# Supplementary Note: Single-residue changes in a minibinder against a PPOX class F420-dependent oxidoreductase

The target was a PPOX class F420-dependent oxidoreductase from unclassified Halobacteriales; the sequence shown may be one domain of it. Such enzymes use the deazaflavin cofactor F420 in redox chemistry. Every structure and every binding outcome described here was computed, and none was measured.

Target sequence: MAEDIPAQYHDLFDEPNFATFATKMPAGTPQQTVVWVDREERESVDRVLVNTERGRQKERNVQRDPLVGVCIIDPEDGYRYVSVRGRVEEVTAEGADDHADMLARQYMDVEEYPSREEEEGDRVVLRVEPLRVTGTESA

Starting binder sequence: SSGLTEEEKAEDERLYKRYIRSIRFILTVAKLEGQKELDPSDKAYIEWAIEKIKEYLEKKANQ

Predicted structure:
């Protein structure tokens, strides 16, 4: 059952914060990488979007096992964080270049993702359905 | 250069600290995961952020 992202944590996804993204290696051990993220609004349950290059280890991991983790610690307050246990429901190149450009605008103040020609694989969106969302607020 | 408001100075310092933390985070994870080369997006971000850091330090030196 999907679980929505509480409004008190929306800013952590909507501002250009770096997230850790946990995926399962073939041996079943976790791998964690640093990713750009955003939040896709939905009527019922919002999604977490991750953009990556097809063929990267994290993308290969989610193709084999869609269970993932996403954690964002507030860069201004290390006691405030949100943690998502989720499932990648879709891996798609559709709209992924536009999505990468949007993230580059947010994270780097550039109009377009600058490294496209250096990459051998297509950009893809990993659409994460949150299954459980936990977090803390600063006291 | 012309004076910055206190609000503008605070925002510049906040972003400067964010750029430093982000670079450190990216490089630390890459090292711990045994990456021999950075993801192109990480390299692009770091190069951009270094230029933003240089801009901040130049502004601060002129105050």
């Amino acid at each position: 059952m999907a679980e929505d992202i509480p409004a008190q944590y929306h800013d952590l996804f909507d501002e250009p914060n770096f997230a850790t993204f946990a995926t399962k290696m073939p041996a079943g051990t976790p791998q964690q990488t640093v990713v750009w993220v955003d939040r896709e609004e939905r009527e019922s349950v919002d999604r977490v979007l991750v953009n990556t290059e097809r063929g990267r280890q994290k993308e290969r991991n989610v193709q084999r096992d869609p269970l993932v983790g996403v954690c964002i610690i507030d860069p201004e307050d290390g006691y405030r964080y949100v943690s998502v246990r989720g499932r990648v429901e879709e891996v798609t190149a559709e709209g992924a270049d536009d999505h990468a450009d949007m993230l580059a605008r947010q994270y780097m103040d550039v109009e377009e993702y600058p490294s496209r020609e250096e990459e051998e694989g297509d950009r893809v969106v990993l659409r994460v359905e949150p299954l459980r969302v936990t977090g803390t607020e600063s006291a | 250069s012309s004076g910055l408001t206190e609000e503008e100075k605070a925002e510049d310092e906040r972003l400067y600290k964010r750029y430093i933390r982000s670079i450190r985070f990216i490089l630390t994870v890459a090292k711990l995961e045994g990456q021999k080369e950075l993801d192109p997006s990480d390299k692009a971000y770091i190069e951009w952020a270094i230029e933003k850091i240089k801009e901040y330090l130049e502004k601060k030196a002129n105050q």

The binder was a 63-residue minibinder whose contacts came from two helices and the loop between them. The target site combined a nonpolar patch, including Phe18, Val34 and Met108, with charged residues: Glu76 at one edge, and Arg56, Glu119 and Arg123 at another. In the starting design, binder helix 1 placed Phe25 on the nonpolar patch and Arg14 and Arg21 against target Glu76. Binder Asp39, in the loop, paired with target Arg56 and Arg123, while Tyr45 and Trp48 of helix 2 covered target Met108. Each trial below was compared with the best design so far, called the parent.

## 1. Glu33Tyr

The starting design was the first parent. Its Glu33, near the end of helix 1, made only slight contact with target Gln31 and Gln32. The short version for Glu33Tyr: likely no change in predicted binding. The parent was kept. The new tyrosine had no reliably modelled position, so its contacts cannot explain the result.

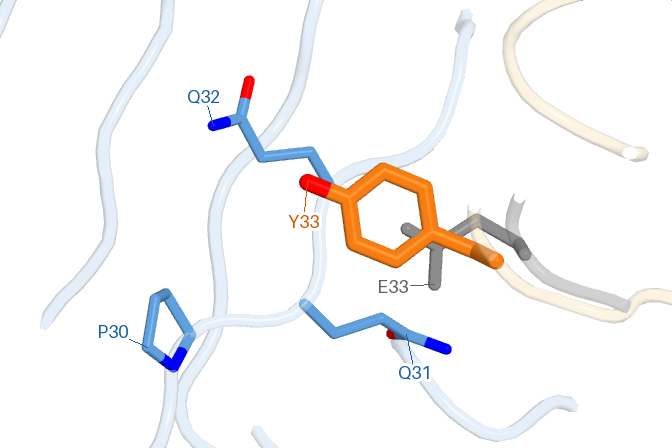
Glu33Tyr near target Pro30, Gln31 and Gln32, with the old side chain in gray, the new one in orange and the target's residues in blue. Throughout, dashed lines are the polar contacts of just the one model drawn; some don't hold up in repeat predictions, and the text doesn't count them.

## 2. Ala44Met

Binder Ala44, on helix 2, lightly touched target Met108, Pro114 and Ser115. Taken on its own, Ala44Met appeared to be neutral for predicted binding, and the parent was kept. Met44 lay against target Met108, Tyr113 and Pro114, but binder Pro40 lost its backbone hydrogen bond to Ser115 and binder Ser41 lost its packing on Tyr113. The added nonpolar contact was possibly offset by these losses.

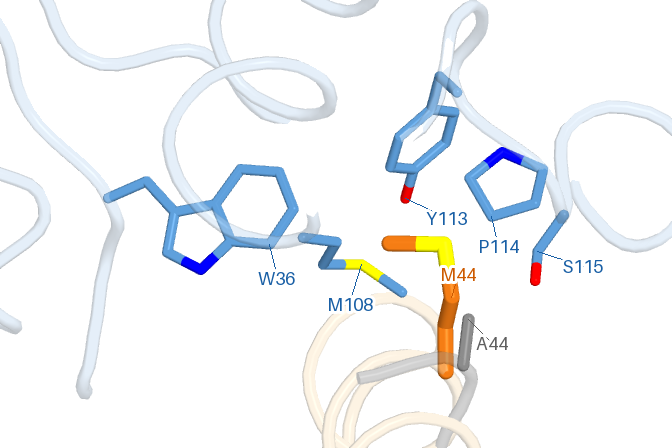
Ala44Met near target Trp36, Met108, Tyr113, Pro114 and Ser115.

## 3. Asp42Asn

Binder Asp42, early in helix 2, had no steady contact with the target. Once the Asp42Asn variant was considered, predicted binding was expected to increase by a large margin over the parent. The change was carried forward. The Asn42 side chain formed a hydrogen bond to the backbone of target Val34. Elsewhere, binder Arg18 gained a hydrogen bond to Asn17, and binder Tyr45 gained contact with Tyr107. A neutral amide probably suited this spot better than a negative charge.

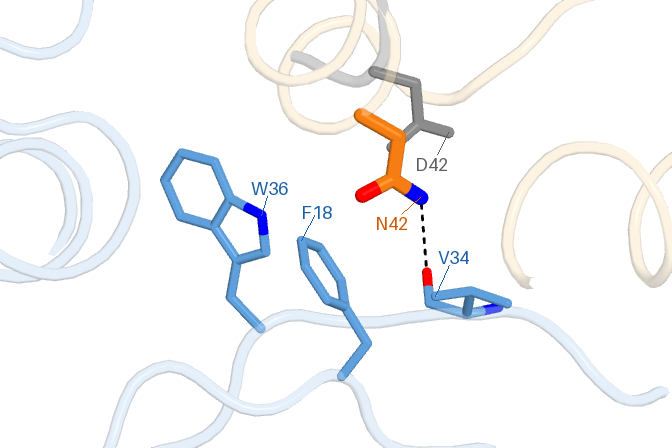
Asp42Asn near target Phe18, Val34 and Trp36.

## 4. Ser41Glu

In the new parent, binder Ser41 packed against target Trp36 and Tyr113, and its backbone hydrogen-bonded to Tyr113. The short version for Ser41Glu: likely better predicted binding. The change was carried forward. Glu41 kept those contacts and added a salt bridge to target Arg123, taking over a partner that binder Asp39 gave up. It also sat near target Glu119, a like charge. Attraction to Arg123 probably outweighed that repulsion.

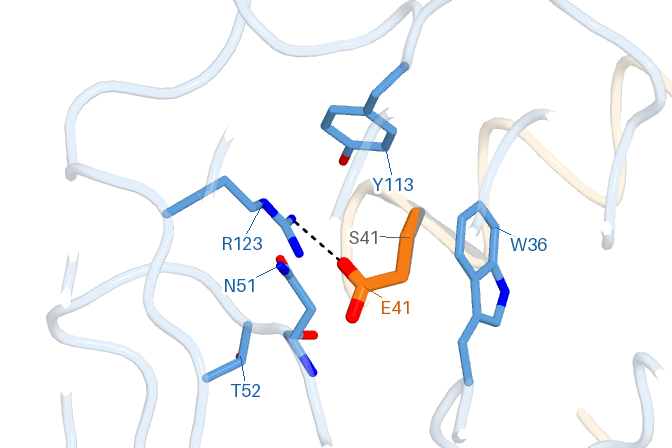
Ser41Glu near target Trp36, Asn51, Thr52, Tyr113 and Arg123.

## 5. Asn42Asp

This change restored the starting residue at position 42, now alongside Glu41. Binder Asn42 had hydrogen bonds to the backbone of target Val34 and to Trp36. Taken on its own, Asn42Asp appeared to disfavor predicted binding, and the parent was kept. Asp42 made neither hydrogen bond and only grazed Val34. A new salt bridge between binder Arg18 and target Glu76 did not make up the difference. As before, the neutral amide seemed the better fit.

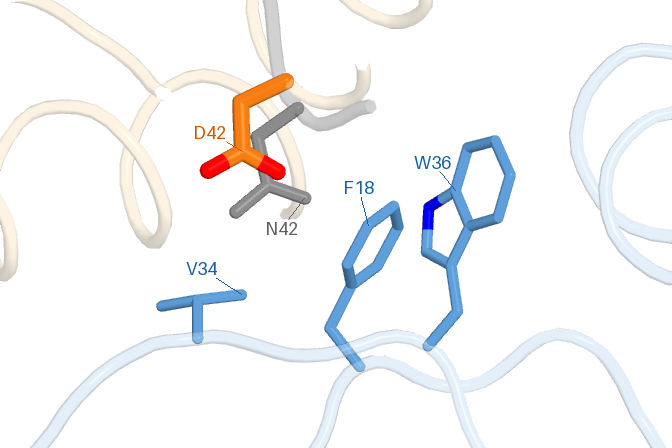
Asn42Asp near target Phe18, Val34 and Trp36.

## 6. Gln35Thr

Binder Gln35, in the loop, made marginal contact with target Thr33. Once the Gln35Thr variant was considered, predicted binding was expected to stay level with the parent, which was kept. The shorter Thr35 had no steady target contact. Little had been there to lose, which probably explains the result.

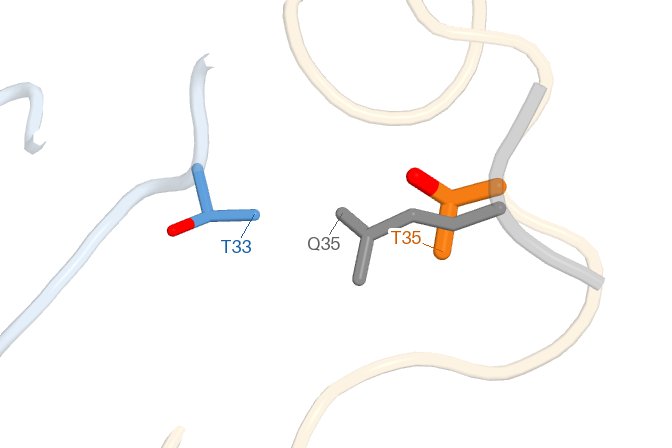
Gln35Thr near target Thr33.

## 7. Arg18Ile

Binder Arg18, on helix 1, hydrogen-bonded to the backbone of target Pro16 and to Asn17. The short version for Arg18Ile: likely no change in predicted binding. The parent was kept. Ile18 lost those hydrogen bonds and instead rested against target Glu76. Binder Glu41 gained a salt bridge to target Arg56, while binder Asn42 lost its hydrogen bond to Trp36. These gains and losses may have roughly cancelled.

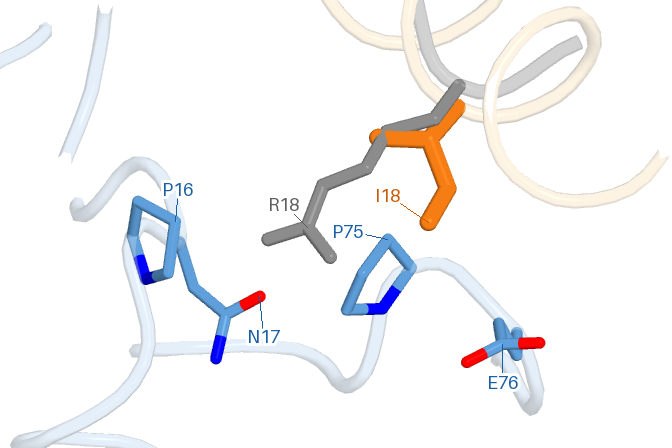
Arg18Ile near target Pro16, Asn17, Pro75 and Glu76.

## 8. Phe25Met

Binder Phe25, on helix 1, packed on target Phe18, Thr20 and Val34. Taken on its own, Phe25Met appeared to be neutral for predicted binding, and the parent was kept. Met25 still covered Phe18 and Val34 but no longer reached Thr20, and the hydrogen bond from binder Asn42 to Trp36 was absent. Another sizeable nonpolar side chain was probably enough here.

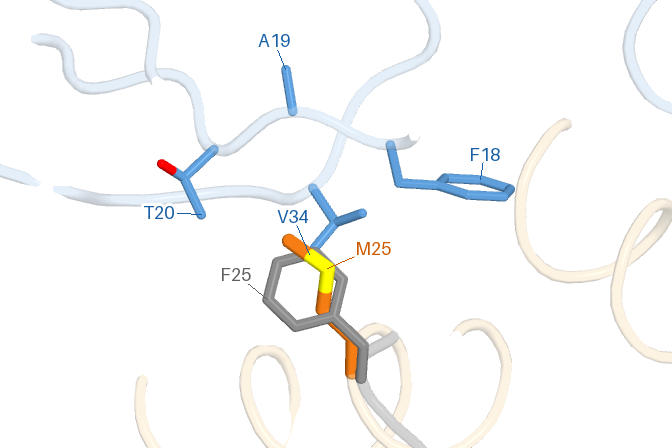
Phe25Met near target Phe18, Ala19, Thr20 and Val34.

## 9. Gln35Phe

Position 35 was changed again, from the same glutamine with its marginal contact to target Thr33. Once the Gln35Phe variant was considered, predicted binding was expected to stay level with the parent, which was kept. Phe35 packed on target Gln31 and Thr33, while hydrogen bonds from binder Glu33 to the backbone of Gln32 and from binder Asn42 to Trp36 disappeared. The extra packing was possibly balanced by those losses.

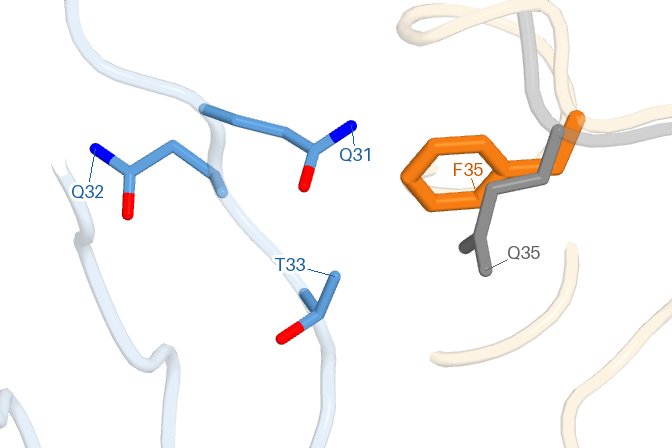
Gln35Phe near target Gln31, Gln32 and Thr33.

## 10. Asp39Glu

Binder Asp39, in the loop, formed salt bridges with target Arg56 and Lys58. The short version for Asp39Glu: likely better predicted binding. The change was carried forward. Glu39 kept both salt bridges and also packed on Arg56. Two more appeared, from binder Arg18 to target Glu76 and from binder Glu41 to target Arg56. The longer acid probably retained the charge pairing while offering more surface for contact.

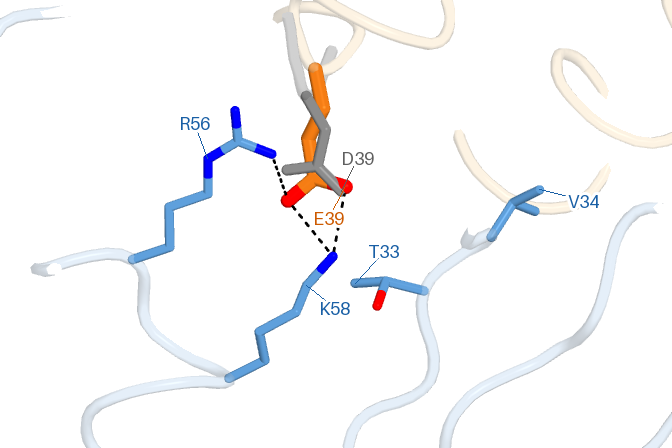
Asp39Glu near target Thr33, Val34, Arg56 and Lys58.

## 11. Ser22Ala

Binder Ser22, on helix 1, packed on target Phe18. Taken on its own, Ser22Ala appeared to be neutral for predicted binding, and the parent was kept. Ala22 made the same contact, and binder Arg18 additionally packed on Glu76. The serine hydroxyl had no recorded hydrogen bond to the target, so losing it probably cost little.

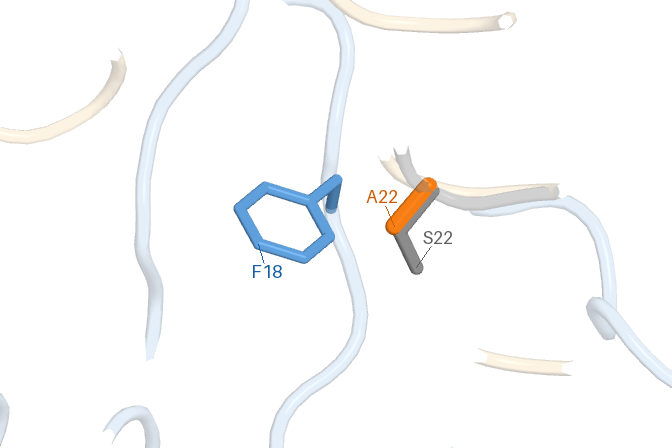
Ser22Ala near target Phe18.

## 12. Ser2Asn

Binder Ser2, near the start of the chain, had no steady contact with the target. Once the Ser2Asn variant was considered, predicted binding was expected to stay level with the parent, which was kept. Asn2 made no steady contact either, consistent with a position outside the interface.

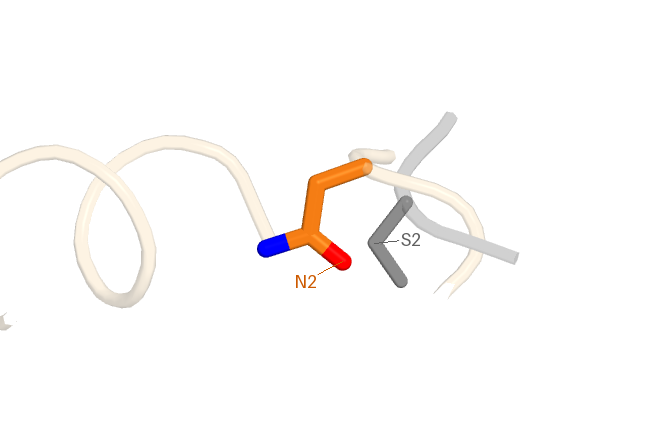
Ser2Asn, with no target residue close enough to be drawn.

## 13. Leu57Lys

Binder Leu57, late in helix 2, also lacked steady target contact. The short version for Leu57Lys: likely no change in predicted binding. The parent was kept. Lys57 remained without a target partner, so even this switch from nonpolar to positively charged probably had little to act on.

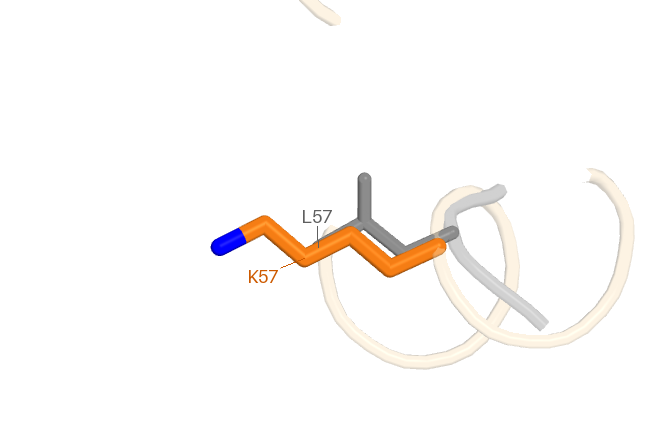
Leu57Lys, with no target residue close enough to be drawn.

## 14. Tyr45Glu

Binder Tyr45, on helix 2, packed on target Phe18, Tyr107 and Met108. Taken on its own, Tyr45Glu appeared to disfavor predicted binding strongly, and the parent was kept. Glu45 could not be placed with confidence. Replacing an aromatic ring with a charged side chain probably removed valuable nonpolar contact.

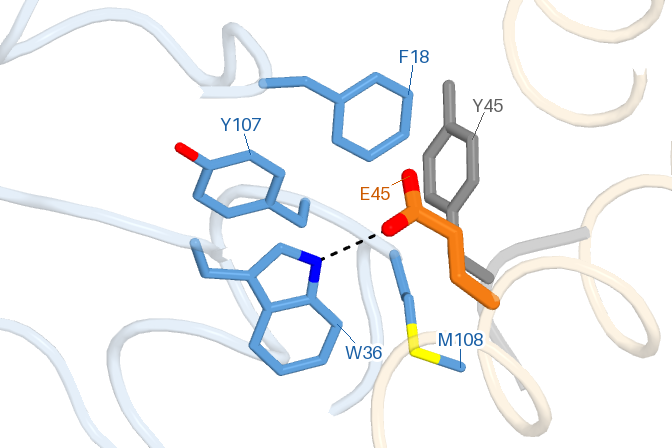
Tyr45Glu near target Phe18, Trp36, Tyr107 and Met108.

## 15. Ile46Val

Binder Ile46, on helix 2, had no steady contact with the target. Once the Ile46Val variant was considered, predicted binding was expected to stay level with the parent, which was kept. Val46 also lacked steady target contact, and the change was a small one between similar nonpolar side chains.

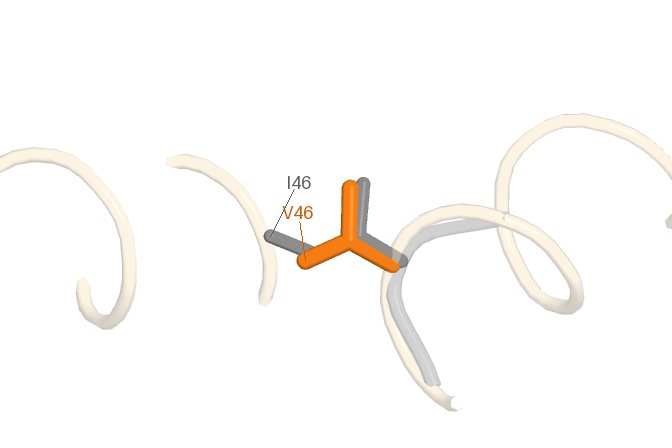
Ile46Val, with no target residue close enough to be drawn.

## 16. Pro40Arg

Binder Pro40, at the start of helix 2, packed on target Glu119. The short version for Pro40Arg: likely worse predicted binding. The parent was kept. Arg40 still packed on Glu119, with no salt bridge recorded. Meanwhile, binder Glu41 lost its salt bridge to Arg56, binder Glu39 its packing on Arg56, and binder Arg18 its salt bridge to Glu76. Those losses probably contributed.

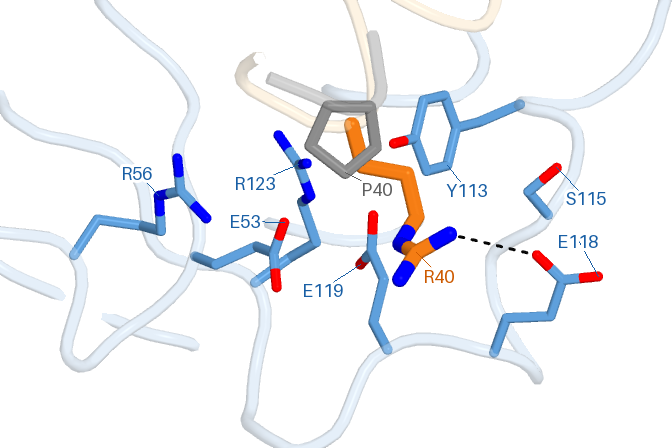
Pro40Arg near target Glu53, Arg56, Tyr113, Ser115, Glu118, Glu119 and Arg123.

## 17. Ala44Glu

Position 44 was revisited; in this parent, binder Ala44 packed on target Met108. Taken on its own, Ala44Glu appeared to disfavor predicted binding, and the parent was kept. Glu44 touched Met108, Pro114 and Ser115 and hydrogen-bonded to Ser115, so the contacts alone do not explain the decline. A charge beside nonpolar Met108 and Pro114 may have been unfavorable.

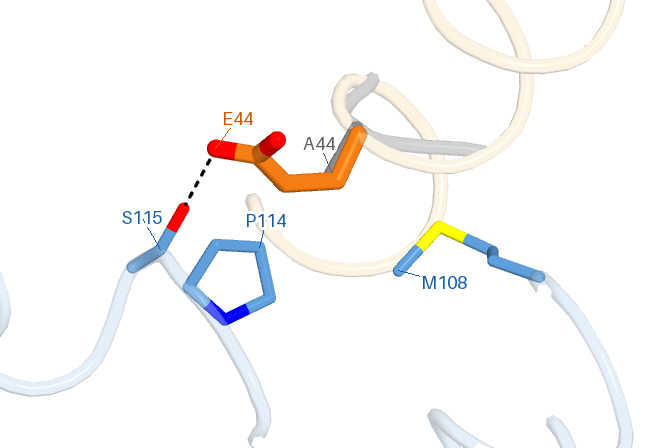
Ala44Glu near target Met108, Pro114 and Ser115.

## The best design and what this target wants

The best design was the one reached at Asp39Glu, combining that change with Asp42Asn and Ser41Glu. Its predicted binding was far better than that of the starting design.

Final binder sequence: SSGLTEEEKAEDERLYKRYIRSIRFILTVAKLEGQKELEPENKAYIEWAIEKIKEYLEKKANQ

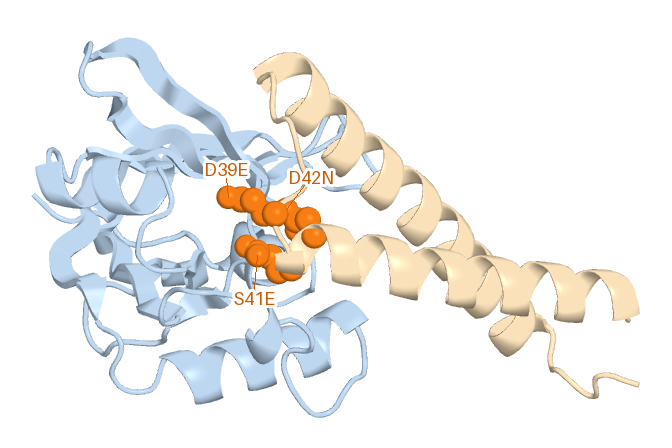
The whole final complex, with the target in pale blue, the binder in pale orange and the side chains that differ from the start as orange spheres.

The predictions favor matching each part of the site with its own chemistry. Near target Val34 and Trp36, binder position 42 wants a neutral amide; aspartate was worse in both comparisons. The bond to Trp36 came and went without a clear penalty, so the one to the Val34 backbone may matter more. Toward target Arg56, Lys58 and Arg123, acids suit binder positions 39 and 41, with glutamate favored over aspartate at 39 and over serine at 41.

Over target Phe18, Tyr107 and Met108, position 45 should keep its aromatic ring and avoid glutamate. Position 25 needs nonpolar bulk, but methionine served as well as phenylalanine. Position 44 tolerated alanine or methionine, though methionine was tried only in the starting design; glutamate is best avoided. Proline is preferable to arginine at position 40.

Positions 18, 22, 33 and 35 accepted the substitutions tried, and positions 2, 46 and 57, without steady target contact, offered no predicted gain. Binder Arg14, Arg21 and Trp48 also make contacts in the final model, but they were never varied, so their importance remains untested.